How does a small protein grip a surface where greasy side chains sit beside polar groups and exposed backbone? It has to cover the carbon-rich patches without stranding charges or hydrogen-bonding groups away from water. That is the problem at this site on a GIY-YIG nuclease family protein from Burkholderiaceae, where strands and a helical stretch rich in valine, leucine and isoleucine lie among loops.

The target sequence is: MQIVGQASVQINNHVFWGRGNQAGRLLGVPSNGKKTEPFDFREQIGIYVLYADYKVVYVGQAGVGKQSLFSRLKQHRKDDLAGRWDRFSWFGVLRVVGAGKNRKLASKTTALHPKLADVLNHVEGILIHAVEPGMNGQGGRFGENVTRYHQVRDPRLGLSEEQMLRELCKAQGIAV

The starting design, a 65-residue minibinder, is: NDDEDVEGLSDEEKEILFIGRMAKRLIFNPEKKRAFLNFMATGGKDPKDAIIVIKIIQEVEAEMQ

Predicted structure:
């Protein structure tokens, strides 16, 4: 198993959680400095960490049953954790495959029994990135087989309801 | 909430659950976190750290029975 993505800590109000017929998106861009189109990790699965004032307040997982990282994060906006977190990180287990517009998340149908060492390396990477700000002088890094992503603000957050409806009509070929 | 039924999970789902439970136990316990990080950095050369890590692994595995 490879961890494909780990978003830097981002404010959760930069995510488009969905509105009406518009499904939410979890947009990420590779942190390798290359200019690429954002990728939607809405269906990504793995581990997530919630923060309040840069302190870890919750660790959870997604991909058990039918839930994705996105659906768990969205749920935590309205459950017992509502209002108790302002940032999150995620550590996804599905690789991004393909190129350009044809990128997609790999299927987990090729799941392997990972070696314990590989699993512990993933745990280590999570711990290092959860270091408190006062101790960040040491910095932590994941192992070598991790593609890092950072969250970008979803441009849909700037649209009014009227603008969103006009965009939907244009996408459907309906004159407005 | 990690009350999910483990018996019906795929191997990848079990792995995700194991990583999450390991991370949760270590993140919120500074002494265990330090022992684990030292264990990873030294390849298990300090037996005291290795014993701590093995116990944590066994505890998480028992929870997943």
């Amino acid at each position: 198993m490879q961890i494909v993505g780990q978003a830097s800590v981002q404010i959760n109000n930069h995510v488009f959680w969905g509105r009406g017929n518009q499904a939410g998106r979890l947009l990420g861009v590779p942190s390798n400095g290359k200019k690429t189109e954002p990728f939607d990790f809405r269906e990504q699965i793995g581990i997530y960490v919630l923060y309040a004032d840069y302190k870890v307040v919750y660790v959870g997982q997604a991909g058990v049953g039918k839930q994705s990282l996105f659906s768990r994060l969205k749920q935590h906006r309205k459950d017992d954790l509502a209002g108790r977190w302002d940032r999150f990180s995620w550590f996804g287990v599905l690789r991004v495959v393909g190129a350009g517009k044809n990128r997609k998340l790999a299927s987990k149908t090729t799941a392997l029994h990972p070696k314990l060492a590989d699993v512990l390396n993933h745990v280590e990477g999570i711990l290092i990135h959860a270091v408190e700000p006062g101790m960040n002088g040491q910095g932590g890094r994941f192992g070598e087989n991790v593609t890092r992503y950072h969250q970008v603000r979803d441009p849909r957050l700037g649209l009014s309801e009227e603008q969103m409806l006009r965009e939907l009509c244009k996408a459907q070929g309906i004159a407005v | 909430n990690d009350d999910e039924d483990v018996e019906g999970l795929s191997d990848e789902e079990k792995e995700i659950l194991f990583i999450g439970r390991m991370a949760k136990r270590l993140i919120f316990n500074p002494e265990k976190k330090r022992a684990f990080l030292n264990f990873m950095a030294t390849g298990g050369k300090d037996p005291k750290d290795a014993i701590i890590v093995i116990k944590i692994i066994q505890e998480v595995e028992a929870e997943m029975q």

The binder's first helix lies across the target's strands and its helix around Val119 and Val123, while the second helix meets target Leu120, Glu124 and Leu127. All structures and binding outcomes here are computed predictions, with nothing measured in a laboratory. Every edit is to the binder, and each variant is built from, and compared with, the best design so far.

What happens when Ile16Val and Lys24Arg are made together in the first helix? The variant underperforms the starting design in silico. Ile16 originally rests against target Gln61, and Lys24 against target Val59. Valine offers one carbon less, and arginine ends in a broader charged group, so either could disturb the fit. The variant has no reliably predicted placement on the target, and the two effects cannot be separated.

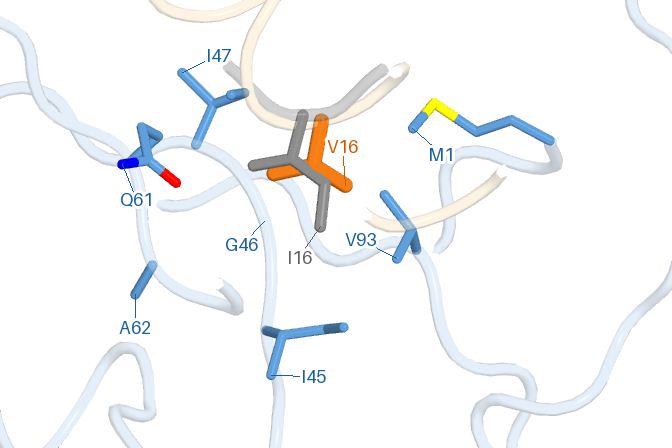
Ile16Val is shown with the old side chain in gray, the new one in orange, and target residues including Ile47, Gln61 and Val93 in blue. These views use one predicted model apiece and draw its polar contacts as dashes; the discussion ignores those that don't recur across predictions.

Does Asn1Asp, in the binder's opening loop, make a difference? It performs about the same in silico and is not kept. Asn1 uses its backbone to hydrogen-bond with target Tyr58 and Arg72, whereas the similarly sized aspartate only grazes them. A negative charge near an arginine might seem attractive, but no salt bridge appears.

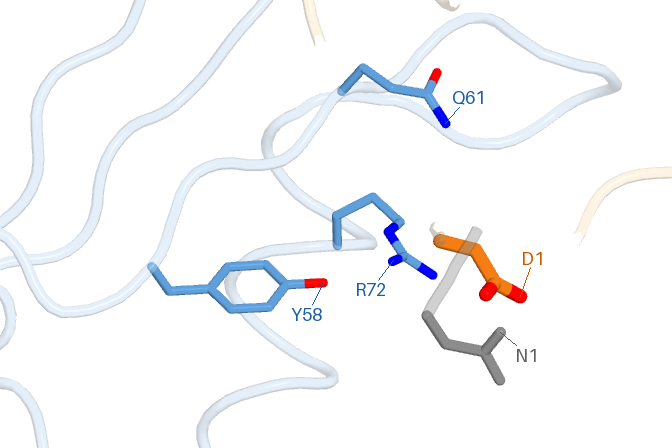
Asn1Asp is shown beside target Tyr58, Gln61 and Arg72.

How does Phe18Asn fare in the first helix? This edit underperforms in silico. The phenylalanine ring lies against target Val119, and with asparagine the binder cannot be placed with confidence. A small polar amide is probably a poor substitute for a ring covering a nonpolar side chain.

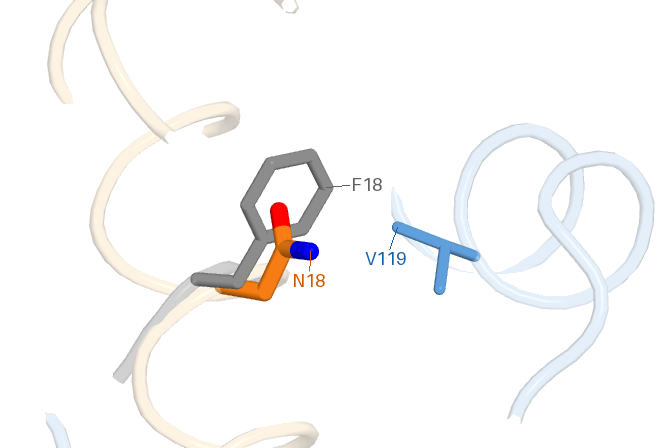
Phe18Asn appears with target Val119.

What about two neighboring edits in that helix, Glu12Leu and Glu13Leu? In silico, the pair underperforms. Glu12 only brushes target Lys108 and Ala111, but Glu13 leans on target Val64, hydrogen-bonds to the Gly65 backbone and forms a salt bridge with Lys108. Leucine's side chain can make neither polar interaction, so position 13 is the likelier source of the loss, although there is no dependable model of the new complex to check.

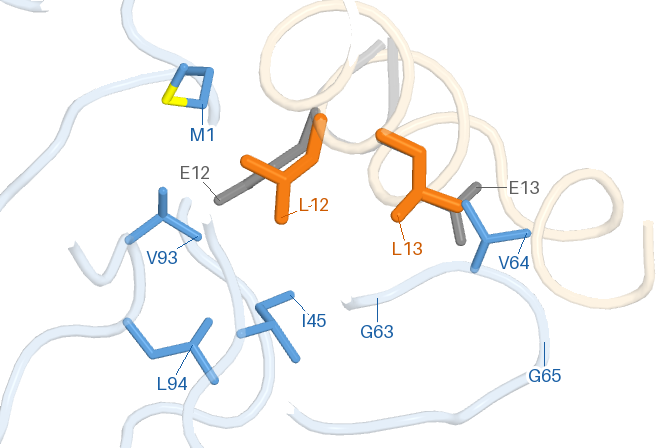
Glu12Leu and Glu13Leu are drawn with target residues including Val64, Gly65 and Val93.

What follows from Ile19Gln and Gly20Leu, midway along the first helix? The variant underperforms by a wide margin in silico, and its position on the target becomes uncertain. Ile19 nestles among target Ile47, Val119, His122 and Val123, while Gly20 hardly reaches target Ile47, Val59 and Gln61. Burying glutamine's amide could be costly, or the branched leucine could fit poorly against the strands. The starting design remains the best design so far.

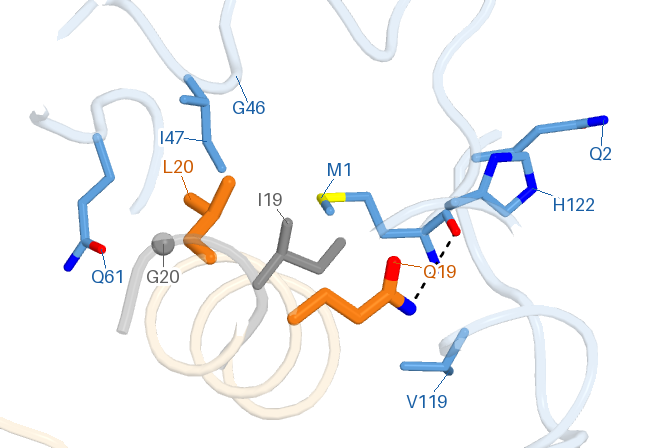
Ile19Gln and Gly20Leu are seen among target Ile47, Gln61, Val119 and His122.

How does the binder respond to Gly20Lys in the first helix with Lys33Tyr in the second? It outperforms the starting design in silico, and both edits are carried forward. Lys20 stretches along target Ile47, Val59, Gly60 and Gln61, covering surface that glycine leaves nearly untouched. Though charged at its tip, lysine has a flexible hydrocarbon stem that can serve for packing.

Tyr33 turns the faint contact of Lys33 with target Leu127 and Val131 into real packing, and hydrogen-bonds to target Glu132. Elsewhere, binder Glu12 gains a hydrogen bond to target Thr109, and binder Ile27 leaves target Val59. Either edit, or both, could account for the gain.

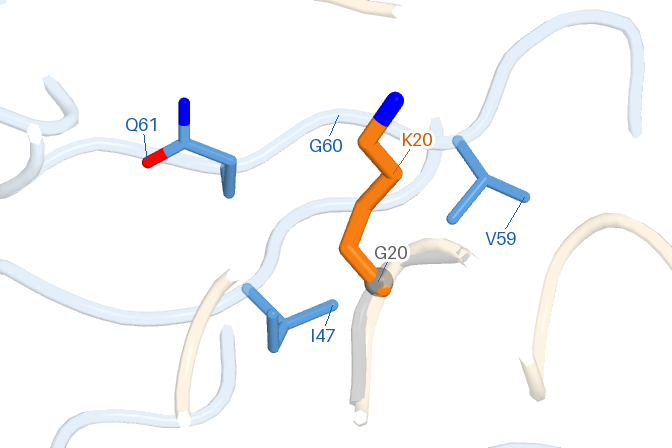
Gly20Lys is shown with target Ile47, Val59, Gly60 and Gln61.

What does Tyr33Arg do to this new design? Arginine outperforms tyrosine in silico and joins the best design so far. It keeps the contact with target Val131 but gives up the packing on Leu127 and the hydrogen bond to Glu132, so the local contacts do not explain the result. The benefit may be indirect: binder Lys20 gains a hydrogen bond to target Gln61, and binder Ile16 trades target Met1 for Val93.

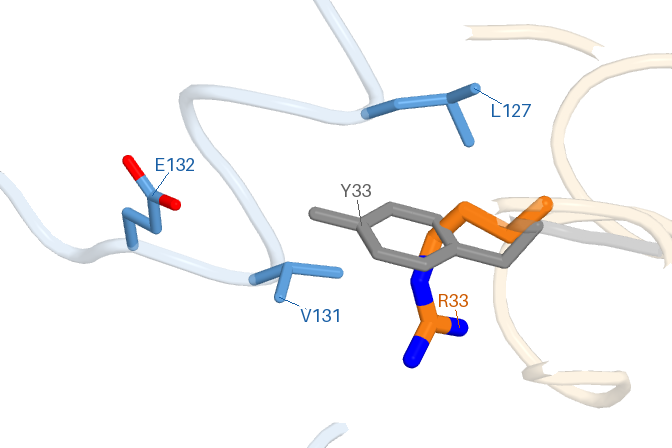
Tyr33Arg appears alongside target Leu127, Val131 and Glu132.

What comes of pairing Ile16Tyr in the first helix with Leu37Gln in the second? The combination underperforms heavily in silico. Ile16 now sits against target Gly46, Val64 and Val93, whereas Leu37 only skims target Glu124, Leu127 and Ile128. Tyrosine may be too bulky for the space that isoleucine fills, but no trustworthy complex emerges, and the glutamine may share the blame.

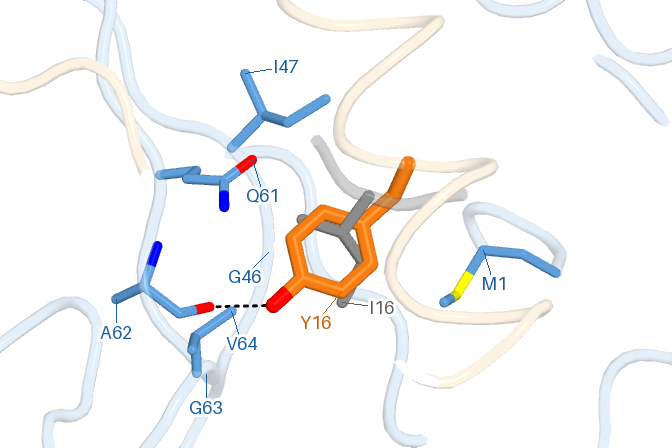
Ile16Tyr is drawn with target residues including Gly46, Gln61 and Val64.

How do Glu12Lys and Phe28Val, at opposite ends of the first helix, compare with the best design so far? Together they underperform sharply in silico, leaving no clear binding arrangement. Beforehand, Glu12 touches target Leu112, and Phe28 covers the target strand residues Val56, Val57 and Val59. Valine is nonpolar but lacks the ring's reach, and a lysine at position 12 might be repelled by target Lys108. Both explanations remain open.

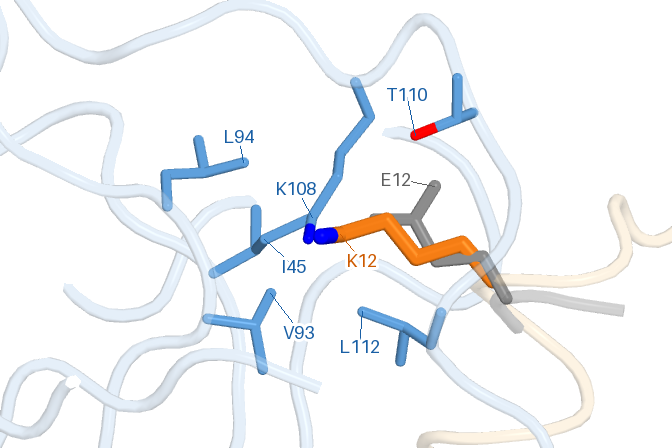
Glu12Lys, with the variant laid onto the earlier design's pose, is shown near target Val93, Lys108 and Leu112.

What is the effect of Asn1Trp in the opening loop plus Lys24Leu in the first helix? This variant underperforms greatly in silico. Asn1 lies against target Arg72, but the much larger tryptophan finds no consistent partner. Leu24 meets target Val59 just as lysine does. Binder Glu15, Ile16 and Ile19 lose their contacts with target Val119, Val64 and Met1 respectively, suggesting that one or both edits alter how the helix is seated.

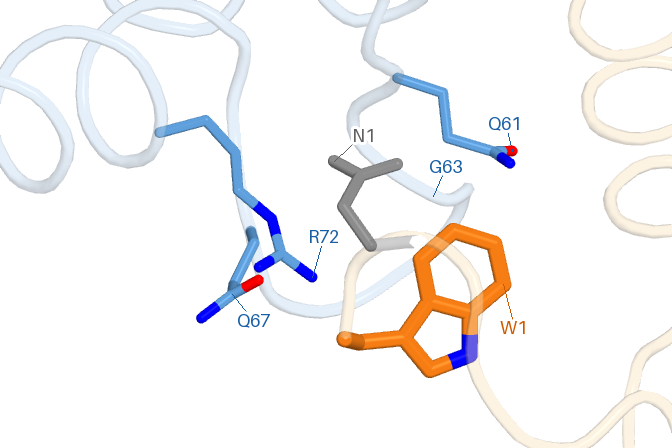
Asn1Trp, with the old binder laid onto the new pose, is shown near target Gln61, Gly63, Gln67 and Arg72.

What does Phe28Gln do on its own? It underperforms in silico. Glutamine makes no lasting contact where the ring covers target Val56, Val57 and Val59. Farther along, binder Ile16 shifts from target Gly46 and Val93 to Met1, and binder Glu15 hydrogen-bonds to that methionine's backbone. This single edit isolates position 28, and suggests that the valine-rich strand favors a broad nonpolar partner.

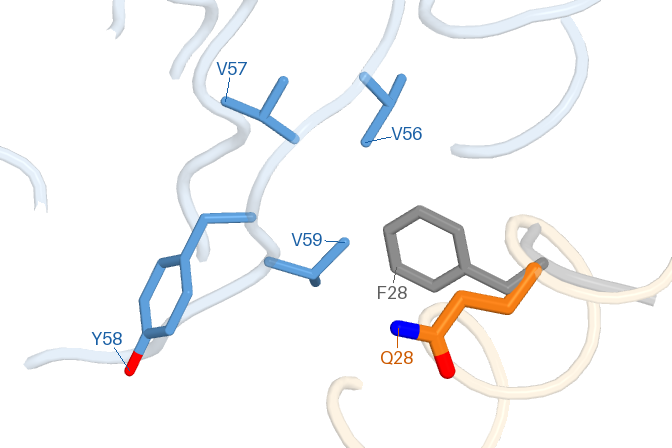
Phe28Gln is seen with target Val56, Val57, Tyr58 and Val59.

And Phe28Met together with Arg33Gln? In silico, this pairing also underperforms. Methionine is nonpolar, yet it scarcely meets target Val56, Val57 and Tyr58, hinting that the ring's shape matters as well as its greasiness. Gln33 rests on target Leu127 instead of Val131. Binder Glu15 and Ile16 shift as in the previous variant, binder Leu37 gains target Leu127, and binder Lys20 loses its hydrogen bond to target Gln61. Neither edit can be singled out.

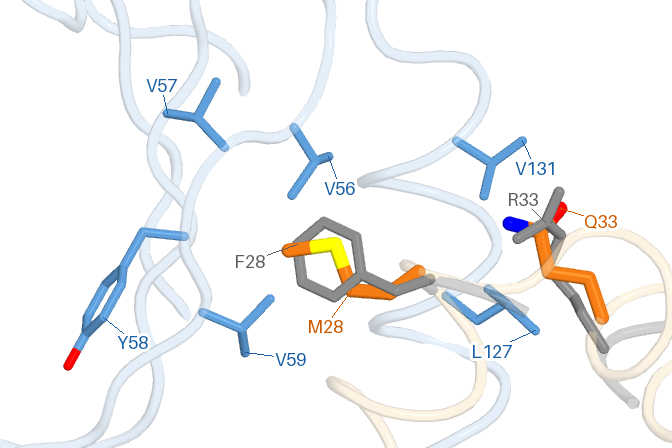
Phe28Met and Arg33Gln appear with target Val56 through Val59, Leu127 and Val131.

How does the second helix take Arg33Trp and Met40Asn? The variant underperforms the best design so far in silico. Trp33 adds target Leu127 to the existing Val131 contact, but binder Phe36 loses its hold on that leucine. Met40 spans target Leu120, Asn121 and Glu124, whereas the shorter asparagine only hydrogen-bonds to Glu124. Binder Leu37 also reaches that glutamate, and the shift of binder Glu15 and Ile16 recurs. The lost packing may outweigh the new contacts.

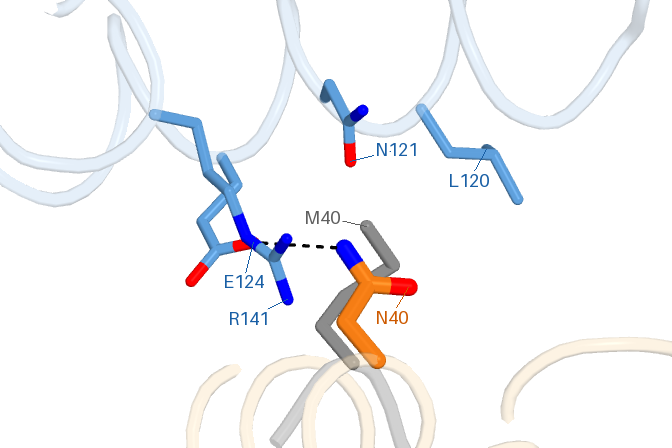
Met40Asn is drawn beside target Leu120, Asn121, Glu124 and Arg141.

What results from Glu12Leu in the first helix and Met40Arg in the second? This variant outperforms in silico and becomes the best design so far. Where Glu12 touches target Leu112, Leu12 settles against target Met1, Val93 and Lys108. Arg40 preserves methionine's packing on target Leu120, Asn121 and Glu124, while adding a hydrogen bond to Asn121 and a salt bridge with Glu124.

Binder Ile27 and Leu37 pick up target Val131 and Leu127 respectively, while binder Glu15 and Ile57 let go of target Val119 and Leu120. Both edits look useful, though neither is tested alone. Leucine's acceptance here adds to the suspicion that Glu13Leu caused the earlier loss.

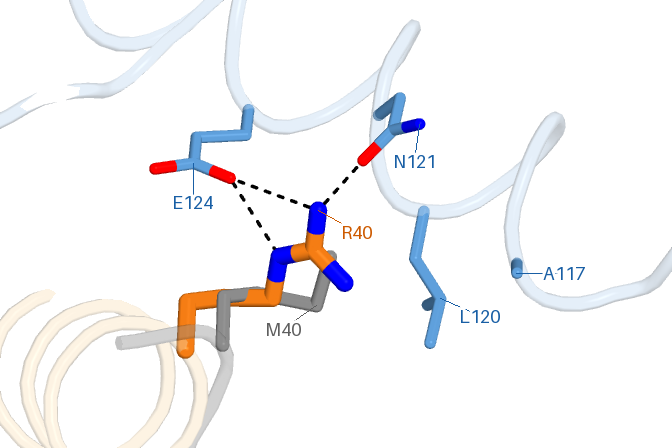
Met40Arg is shown with target Ala117, Leu120, Asn121 and Glu124.

Does Ile19Thr, in the middle of the first helix, change the picture? It comes out roughly level in silico, so isoleucine stays. Threonine retains target Met1 and Ile47 but loses Val119, His122 and Val123. Binder Ile16 gains target Met1, and binder Leu37 loses target Leu127. The contacts do not explain why this costs so little, though threonine's isoleucine-like branching near the backbone may help.

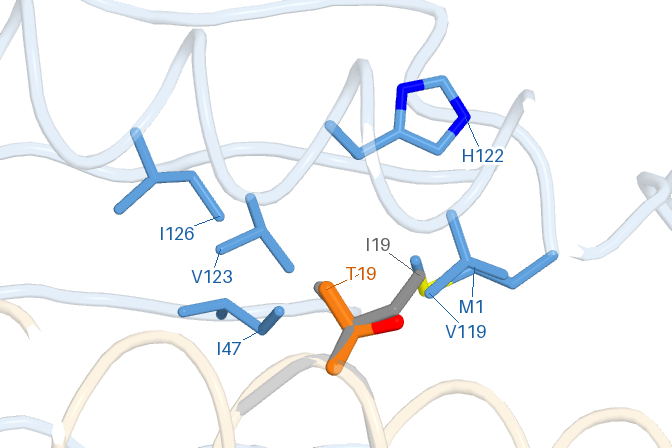
Ile19Thr is seen among target Met1, Ile47, Val119, His122 and Val123.

What happens with Glu4Val in the opening loop and Glu15Ser in the first helix? The variant about matches the best design so far in silico and is not adopted. Val4 touches target Val64 as the glutamate does. Ser15 keeps target Met1 but drops the contact with Pro114 and the hydrogen bond to His113. Neither negative charge seems essential, unless the two edits offset each other.

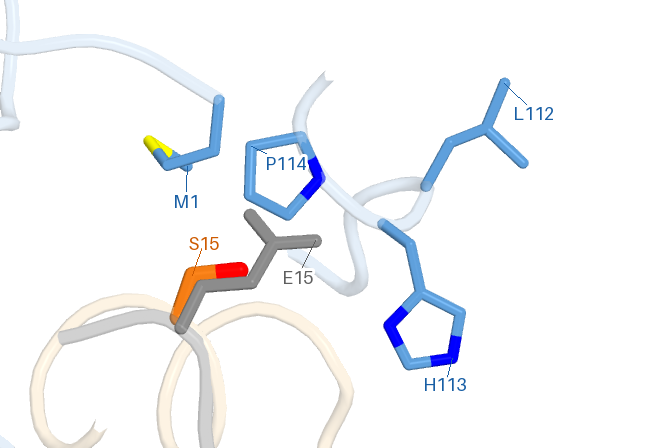
Glu15Ser appears with target Met1, Leu112, His113 and Pro114.

The best design overall carries Glu12Leu, Gly20Lys, Lys33Arg and Met40Arg. It far outperforms the starting design in silico, and its interface is predicted with confidence.

Its sequence is: NDDEDVEGLSDLEKEILFIKRMAKRLIFNPEKRRAFLNFRATGGKDPKDAIIVIKIIQEVEAEMQ

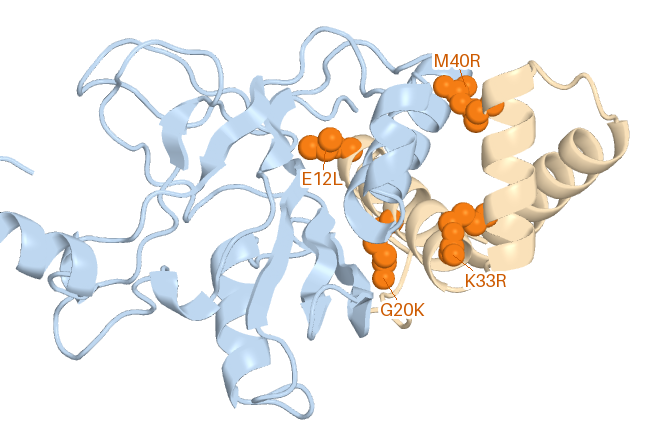
The whole final complex is shown with the target in pale blue, the binder in pale orange, and the side chains that differ from the start as orange spheres.

For this target, the predictions favor broad nonpolar coverage combined with long side chains that pack with their stems and bond with their tips. In the binder's first helix, that means Leu12 and Ile16 near target Val93, Phe18 on target Val119, and the Phe28 ring on target Val56 and Val59. Position 19, facing target Ile47, accepts isoleucine or threonine. In the second helix, Phe36 and Leu37 cover the area around target Leu127, and arginine is preferred to tyrosine at position 33, beside target Val131. The favored polar pairings are binder Glu13 with target Lys108 and Gly65, binder Lys20 with target Gln61, and binder Arg40 with target Asn121 and Glu124.

The predictions argue most clearly against replacing binder Phe18 or Phe28 with a polar amide. With less certainty, because the edits come in pairs, they also discourage removing the charge at position 13, resizing Ile16, putting glutamine at 19, exchanging Lys24, placing tryptophan at 1, using a smaller nonpolar residue at 28, or shortening the side chain at 40.